User: The target is cytochrome c-551: MKKILIPMLALGGALAMQPALAQDGEALFKSKPCAACHSVDTKMVGPALKEVAAKNAGVEGAADTLALHIKNGSQGVWGPIPMPPNPVTEEEAKILAEWVLSLK

The starting antibody Fv, numbered sequentially along its heavy (HC) and light (LC) chains, is: VH: QVQLQQSGPRLVRPSQTLSLTCAISGDSGDSTVQAWSWIRQSPSRGLEWLGRTFFVLKWYNDYAVSVKSRITVNPDTSRNQFTLQLNSVTPEDTALYYCARENPVDDDLYAEYWGQGTLVTVSS VL: QSALTQPASVSGSPGQSITISCTGTSSDIGDYDYVSWYQQHPDKAPKVLLYDVSKRPSGVSSRFSGSKSGNTASLTISGLQAEDQADYHCSSFASGNETVFGGGTKLTVL

Model: All structures and binding changes here are computed by a model, not measured.

User: What does HC D30P/S31I/L109I do?

Model: Predicted binding is reduced. The first two replacements lie in CDR-H1 and the third in CDR-H3, but neither this candidate nor the start can be placed reliably on the target, so contacts offer no explanation.

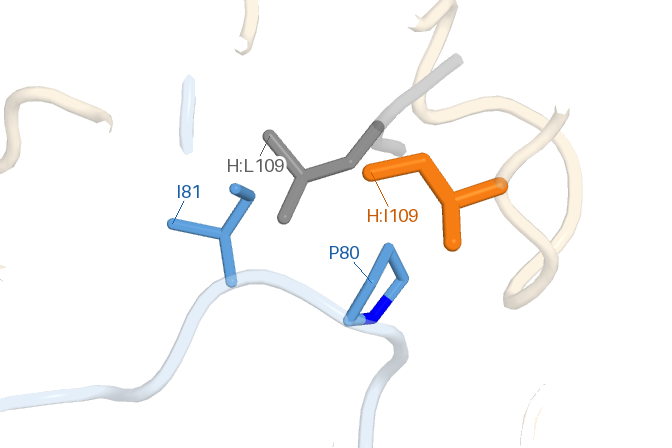
HC L109I is shown with target P80 and I81, with the old side chain gray, the new one orange and target residues blue. Throughout, dashed lines are the polar contacts of just the one model drawn; the text goes by what most predictions agree on, which may be fewer bonds.

User: What about HC D108G?

Model: This CDR-H3 replacement gives a predicted loss. The binding position stays uncertain, leaving the cause unknown, and the start remains the current lead.

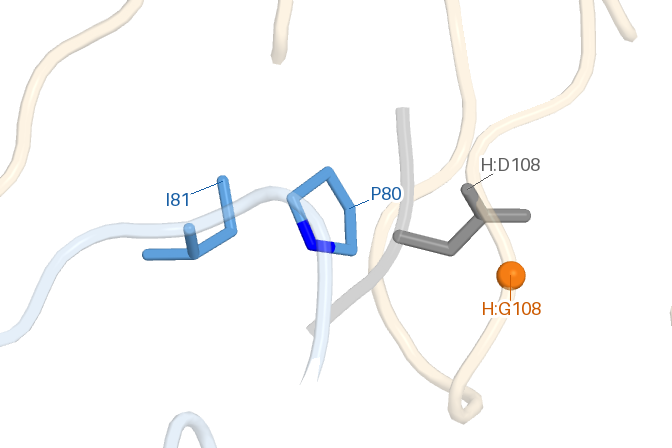
HC D108G is shown with target P80 and I81.

User: And HC D107Y?

Model: The modelled interface improves, and this candidate becomes the current lead. The Fv now has a defined placement, with the CDR-H3 tyrosine lying against target K43, G46, P47 and W78 and hydrogen-bonding to target E51. Its ring probably supplies packing surface that aspartate lacks, while its hydroxyl suits a glutamate that aspartate would tend to repel.

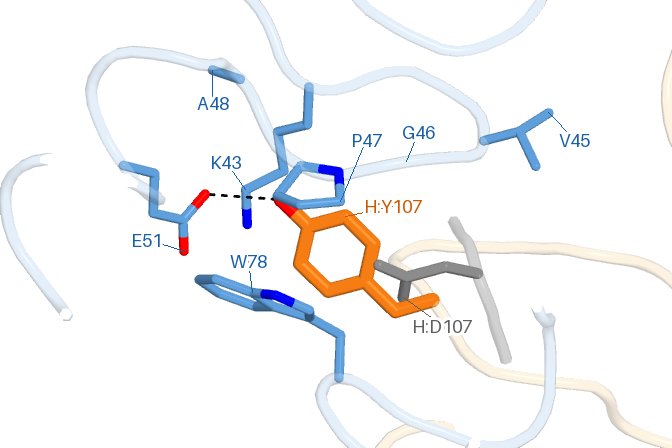
HC D107Y is shown among target K43, G46, P47, E51 and W78.

User: How does HC K58Q fare?

Model: It is predicted to be about neutral and is not kept. In CDR-H2, the lysine grazes target P85, whereas glutamine rests against target P84. That shift brings no evident benefit here.

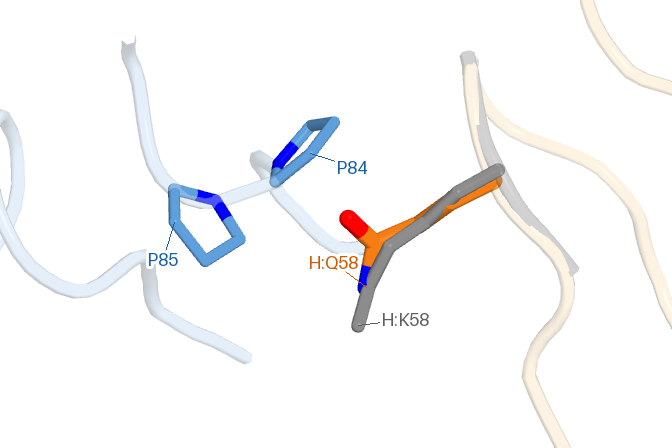
HC K58Q appears beside target P84 and P85.

User: What happens with HC F54L?

Model: There is a predicted gain, and the replacement is carried forward. Both side chains at this CDR-H2 position meet target P82, so the contacts alone do not explain it. Leucine may fit beside the proline more easily than a bulkier, rigid ring.

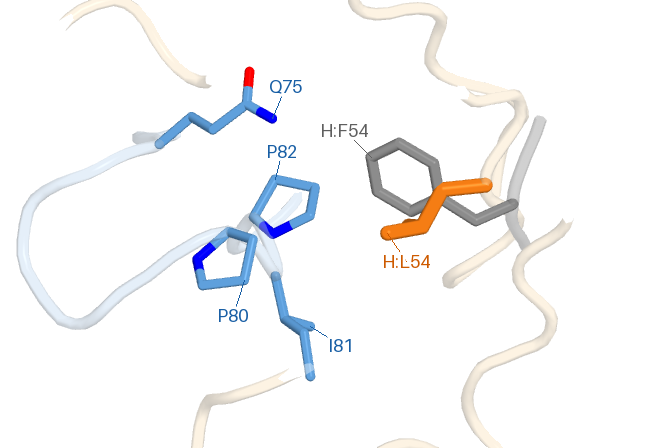
HC F54L is shown with target Q75, P80, I81 and P82.

User: And LC Y34D?

Model: Predicted binding is greatly improved, making this the current lead. The CDR-L1 tyrosine contacts target W78, G79 and P80 and hydrogen-bonds to the W78 backbone, while aspartate only brushes P80. Elsewhere, however, HC L54 reaches target I81, LC Y32 reaches target G79, and HC Y107 forms a backbone-to-backbone hydrogen bond with target M44. Removing the ring plausibly lets both chains settle into a better fit.

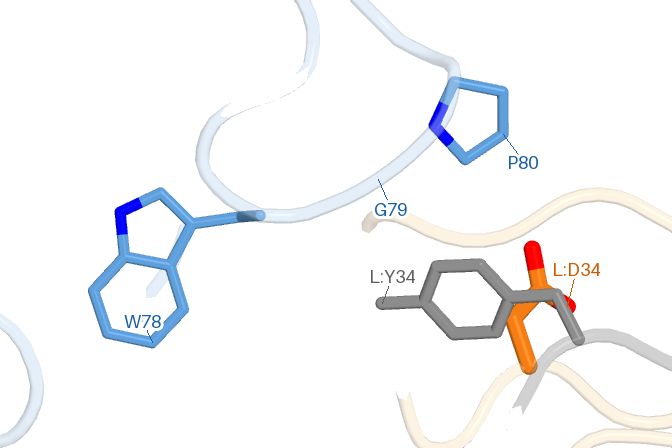
LC Y34D appears with target W78, G79 and P80.

User: What does HC R52V/L54Y with LC N97Y do?

Model: It brings a large predicted loss and is set aside. In the current lead, HC R52 in CDR-H2 skims target P80, HC L54 contacts target I81 and P82, and LC N97 in CDR-L3 meets target Q75. The candidate has no reliable placement. Crowding by the tyrosines is possible, but no single replacement can be blamed.

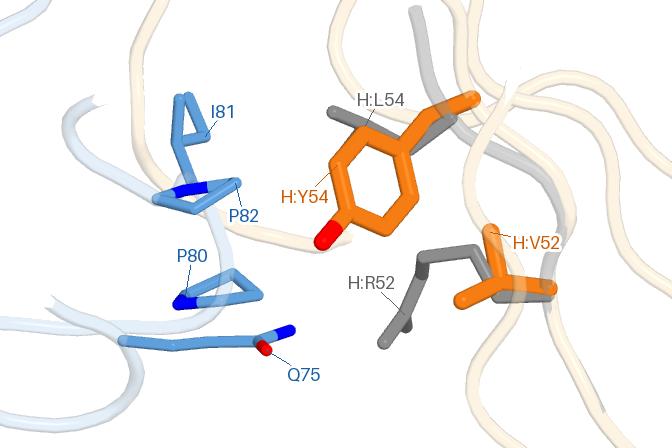
HC R52V/L54Y is laid onto the earlier design's pose beside target Q75, P80, I81 and P82.

User: What about LC Y32N?

Model: The modelled interface deteriorates, so tyrosine stays. This CDR-L1 residue covers target W78 and G79 and hydrogen-bonds to the backbone of target G76. Asparagine holds no lasting contact, probably because it is too short, and LC F93 also loses its contact with target G76.

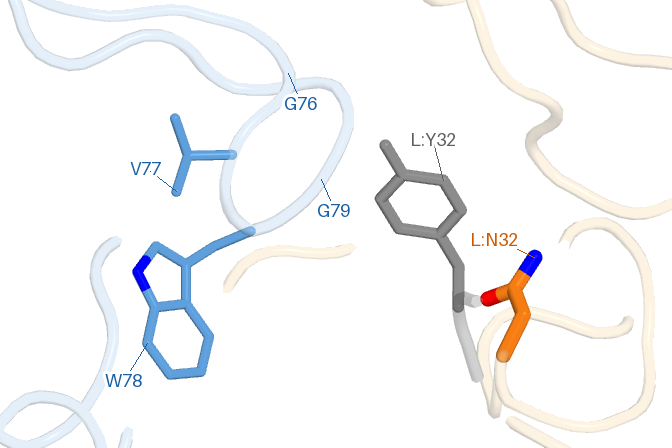
LC Y32N is shown with target G76, V77, W78 and G79.

User: And HC D106G?

Model: It is predicted to be strongly deleterious and is dropped. The CDR-H3 aspartate lies against target K43, whereas glycine only grazes target K43, M44, V45 and I81. LC D52 gains a salt bridge to target K43, but the like-charged LC K55 comes close to it too. Meanwhile, LC Y32 loses its hold on target G76 and G79, and LC F93 on target G76. Aspartate may complement the lysine and maintain a loop shape that flexible glycine cannot.

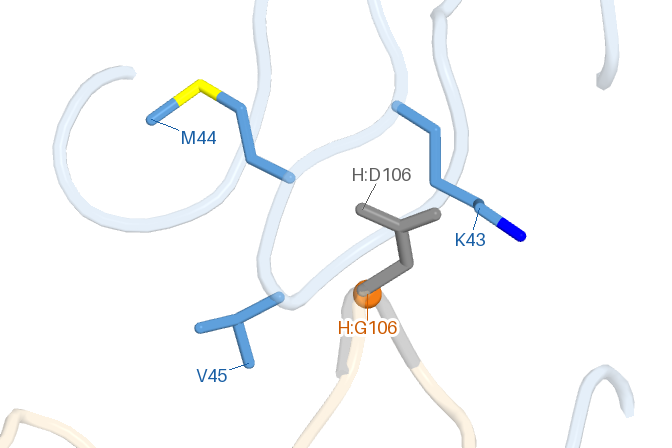
HC D106G appears beside target K43, M44 and V45.

User: How does HC V56T fare?

Model: Predicted binding is sharply reduced, and valine stays. Both residues at this CDR-H2 position contact target P82 and P84, so no lost contact accounts for it. Threonine has nearly the same shape, which suggests a cost for placing its hydroxyl against nonpolar proline rings.

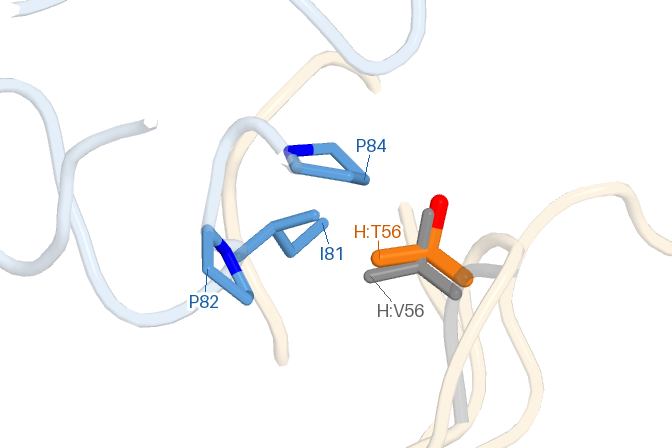
HC V56T is shown with target I81, P82 and P84.

User: What happens with LC F93V?

Model: A large predicted loss follows, leaving the current lead in place. The CDR-L3 phenylalanine spans target G76, G79 and P80. Valine retains only P80, and LC Y32 also parts from target G79. Glycines leave the backbone accessible, which probably favors a broad, flat ring over a short, branched side chain.

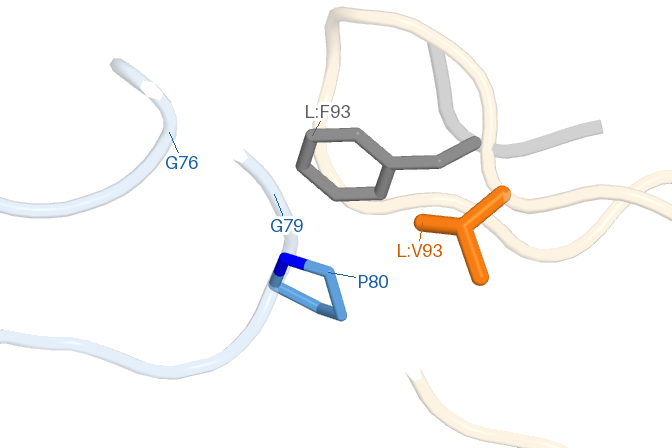
LC F93V appears with target G76, G79 and P80.

User: And LC Y32S?

Model: It is predicted to be deleterious and is not kept. Serine sustains neither the hydrogen bond to target G76 nor the packing against target W78 and G79. A hydroxyl apparently does little here without the ring's reach and surface.

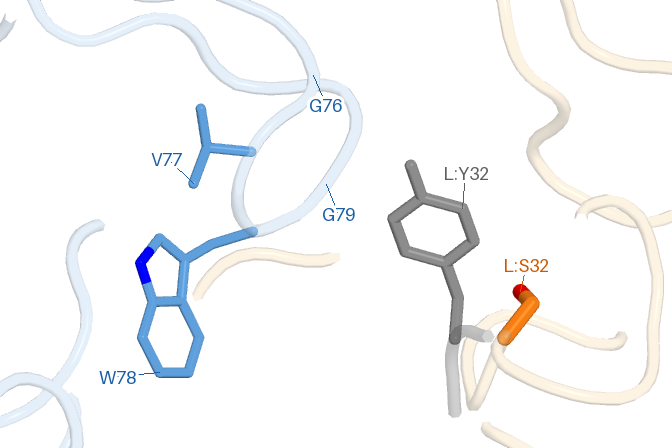
LC Y32S is shown beside target G76, V77, W78 and G79.

User: What about LC F93G?

Model: The modelled interface deteriorates markedly, so phenylalanine stays. Glycine gives up the contacts with target G76, G79 and P80. In addition, LC Y32 loses its bond to target G76 and contact with target W78, and HC L54 leaves target I81. The ring seems to help seat both chains.

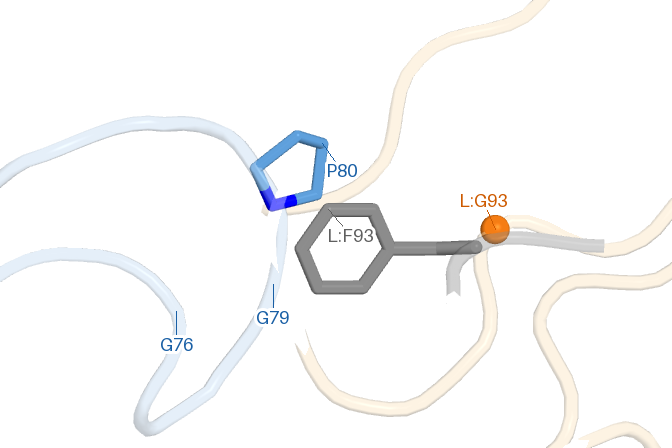
LC F93G is shown with target G76, G79 and P80.

User: What does HC Y60R/D108E with LC N97Y do?

Model: Predicted binding is greatly reduced, and none is kept. In CDR-H2, HC R60 retains the contact with target P82 and adds a hydrogen bond to target Q75. HC E108 skims target W78 through I81 as aspartate does, and LC Y97 still meets target Q75. The losses lie elsewhere: HC L54 with target I81, LC Y32 with target W78, and the HC Y107 bond to target E51. The combination may disturb the overall fit. LC N97Y appears in two candidates with large predicted losses, but is isolated in neither.

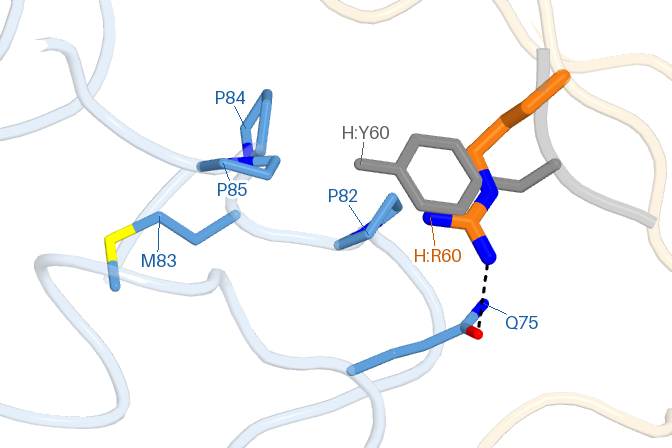
HC Y60R appears with target Q75, P82, M83, P84 and P85.

User: And HC K58Q/Y60F with LC D31R?

Model: This gives a predicted gain, and all three join the current lead. HC Q58 rests on target P84, and LC R31 in CDR-L1 hydrogen-bonds to the backbone of target G76, where neither predecessor holds a stable contact. HC F60 extends from target P82 to P84 as well, and LC D34 settles against target P80. Better proline coverage and arginine's reach could both contribute. The credit cannot be divided, though HC K58Q alone is predicted to be about neutral in an earlier background.

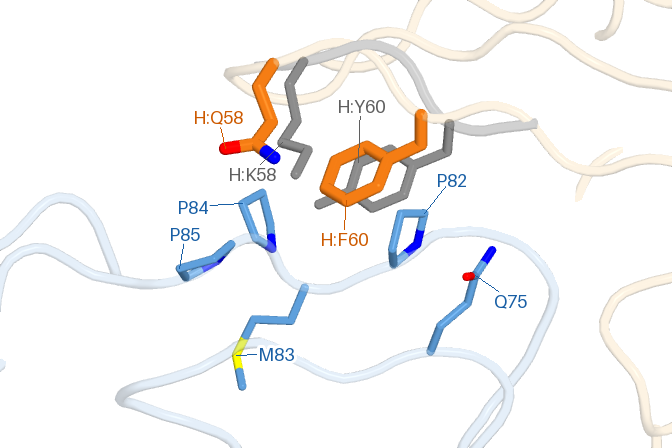
HC K58Q/Y60F is shown with target Q75, P82, M83, P84 and P85.

User: How does HC D108G fare in this background?

Model: It is again predicted to be deleterious, so aspartate stays. Aspartate lightly touches target W78 through I81, and glycine only P80 and I81. Neighboring HC Y107 loses its backbone bond to target M44 and contact with target G46, while LC D34 loses its packing against target P80. HC D108 may therefore matter mainly by shaping CDR-H3.

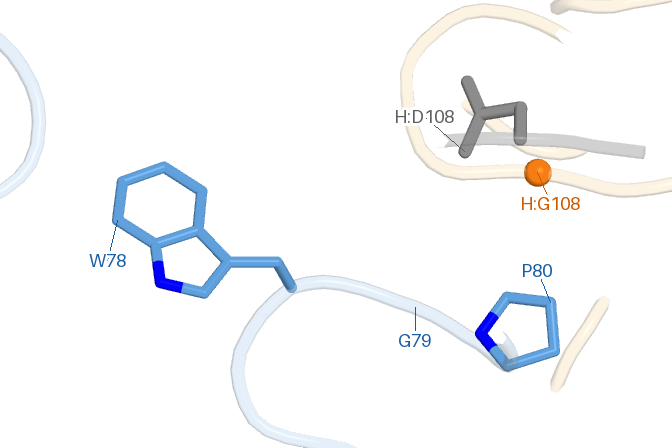
HC D108G appears beside target W78, G79 and P80.

User: What about HC V56M/D106E/Y107G?

Model: The result is a predicted loss, and the current lead stands. HC M56 keeps target P84 but loses P82, while HC E106 stays against target K43 and adds a backbone hydrogen bond to it. HC G107 trades the tyrosine's packing and its bond to target M44 for glancing contacts, and HC Q58 leaves target P84. Losing the ring is a plausible cause, but it is not isolated here.

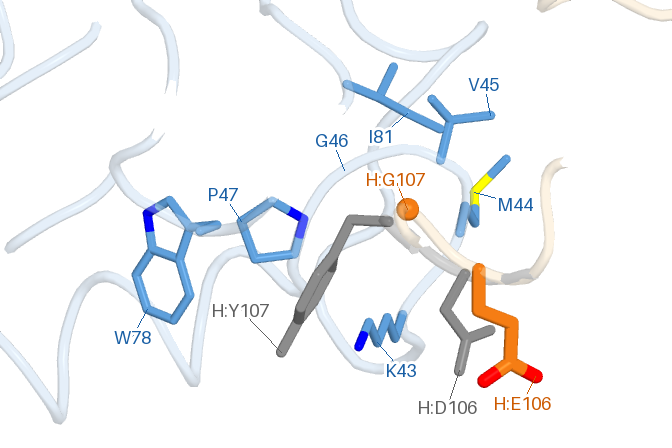
HC D106E/Y107G is shown among target K43, M44, G46, P47 and W78.

User: Which design comes out best overall?

Model: The one carrying HC F54L/K58Q/Y60F/D107Y and LC D31R/Y34D, with a confidently modelled interface and a large predicted gain over the start.

Its sequence is: VH: QVQLQQSGPRLVRPSQTLSLTCAISGDSGDSTVQAWSWIRQSPSRGLEWLGRTLFVLQWFNDYAVSVKSRITVNPDTSRNQFTLQLNSVTPEDTALYYCARENPVDYDLYAEYWGQGTLVTVSS VL: QSALTQPASVSGSPGQSITISCTGTSSDIGRYDDVSWYQQHPDKAPKVLLYDVSKRPSGVSSRFSGSKSGNTASLTISGLQAEDQADYHCSSFASGNETVFGGGTKLTVL

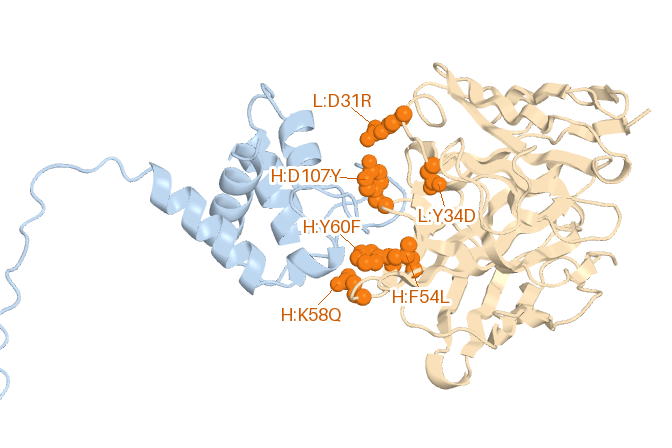
The whole final complex shows the target in pale blue and the binder in pale orange, with side chains that differ from the start as orange spheres.

User: What does this target want from a binder?

Model: The predictions favor close packing over two target loop segments, K43 to P47 and Q75 to P84. A tyrosine at HC 107 bridges them. Aromatic rings at LC Y32 and LC F93 cover the glycine-rich stretch from target G76 to P80, with LC Y32 and LC R31 hydrogen-bonding to the target G76 backbone.

Target P80 through P84 suits nonpolar partners, supplied by HC L54, V56, L57, F60 and L109. HC T32 and V33 cover target V45, and HC D62 and LC N97 hydrogen-bond to target Q75, though their individual contributions are untested.

The predictions also favor keeping aspartate at HC 106, beside target K43, and at HC 108. They argue against glycine at either position, smaller side chains at LC 32 or LC 93, and polar threonine at HC 56. More bulk is not always preferred: leucine outranks phenylalanine at HC 54, and aspartate far outranks tyrosine at LC 34, where giving up local contacts appears to let the rest of the interface fit.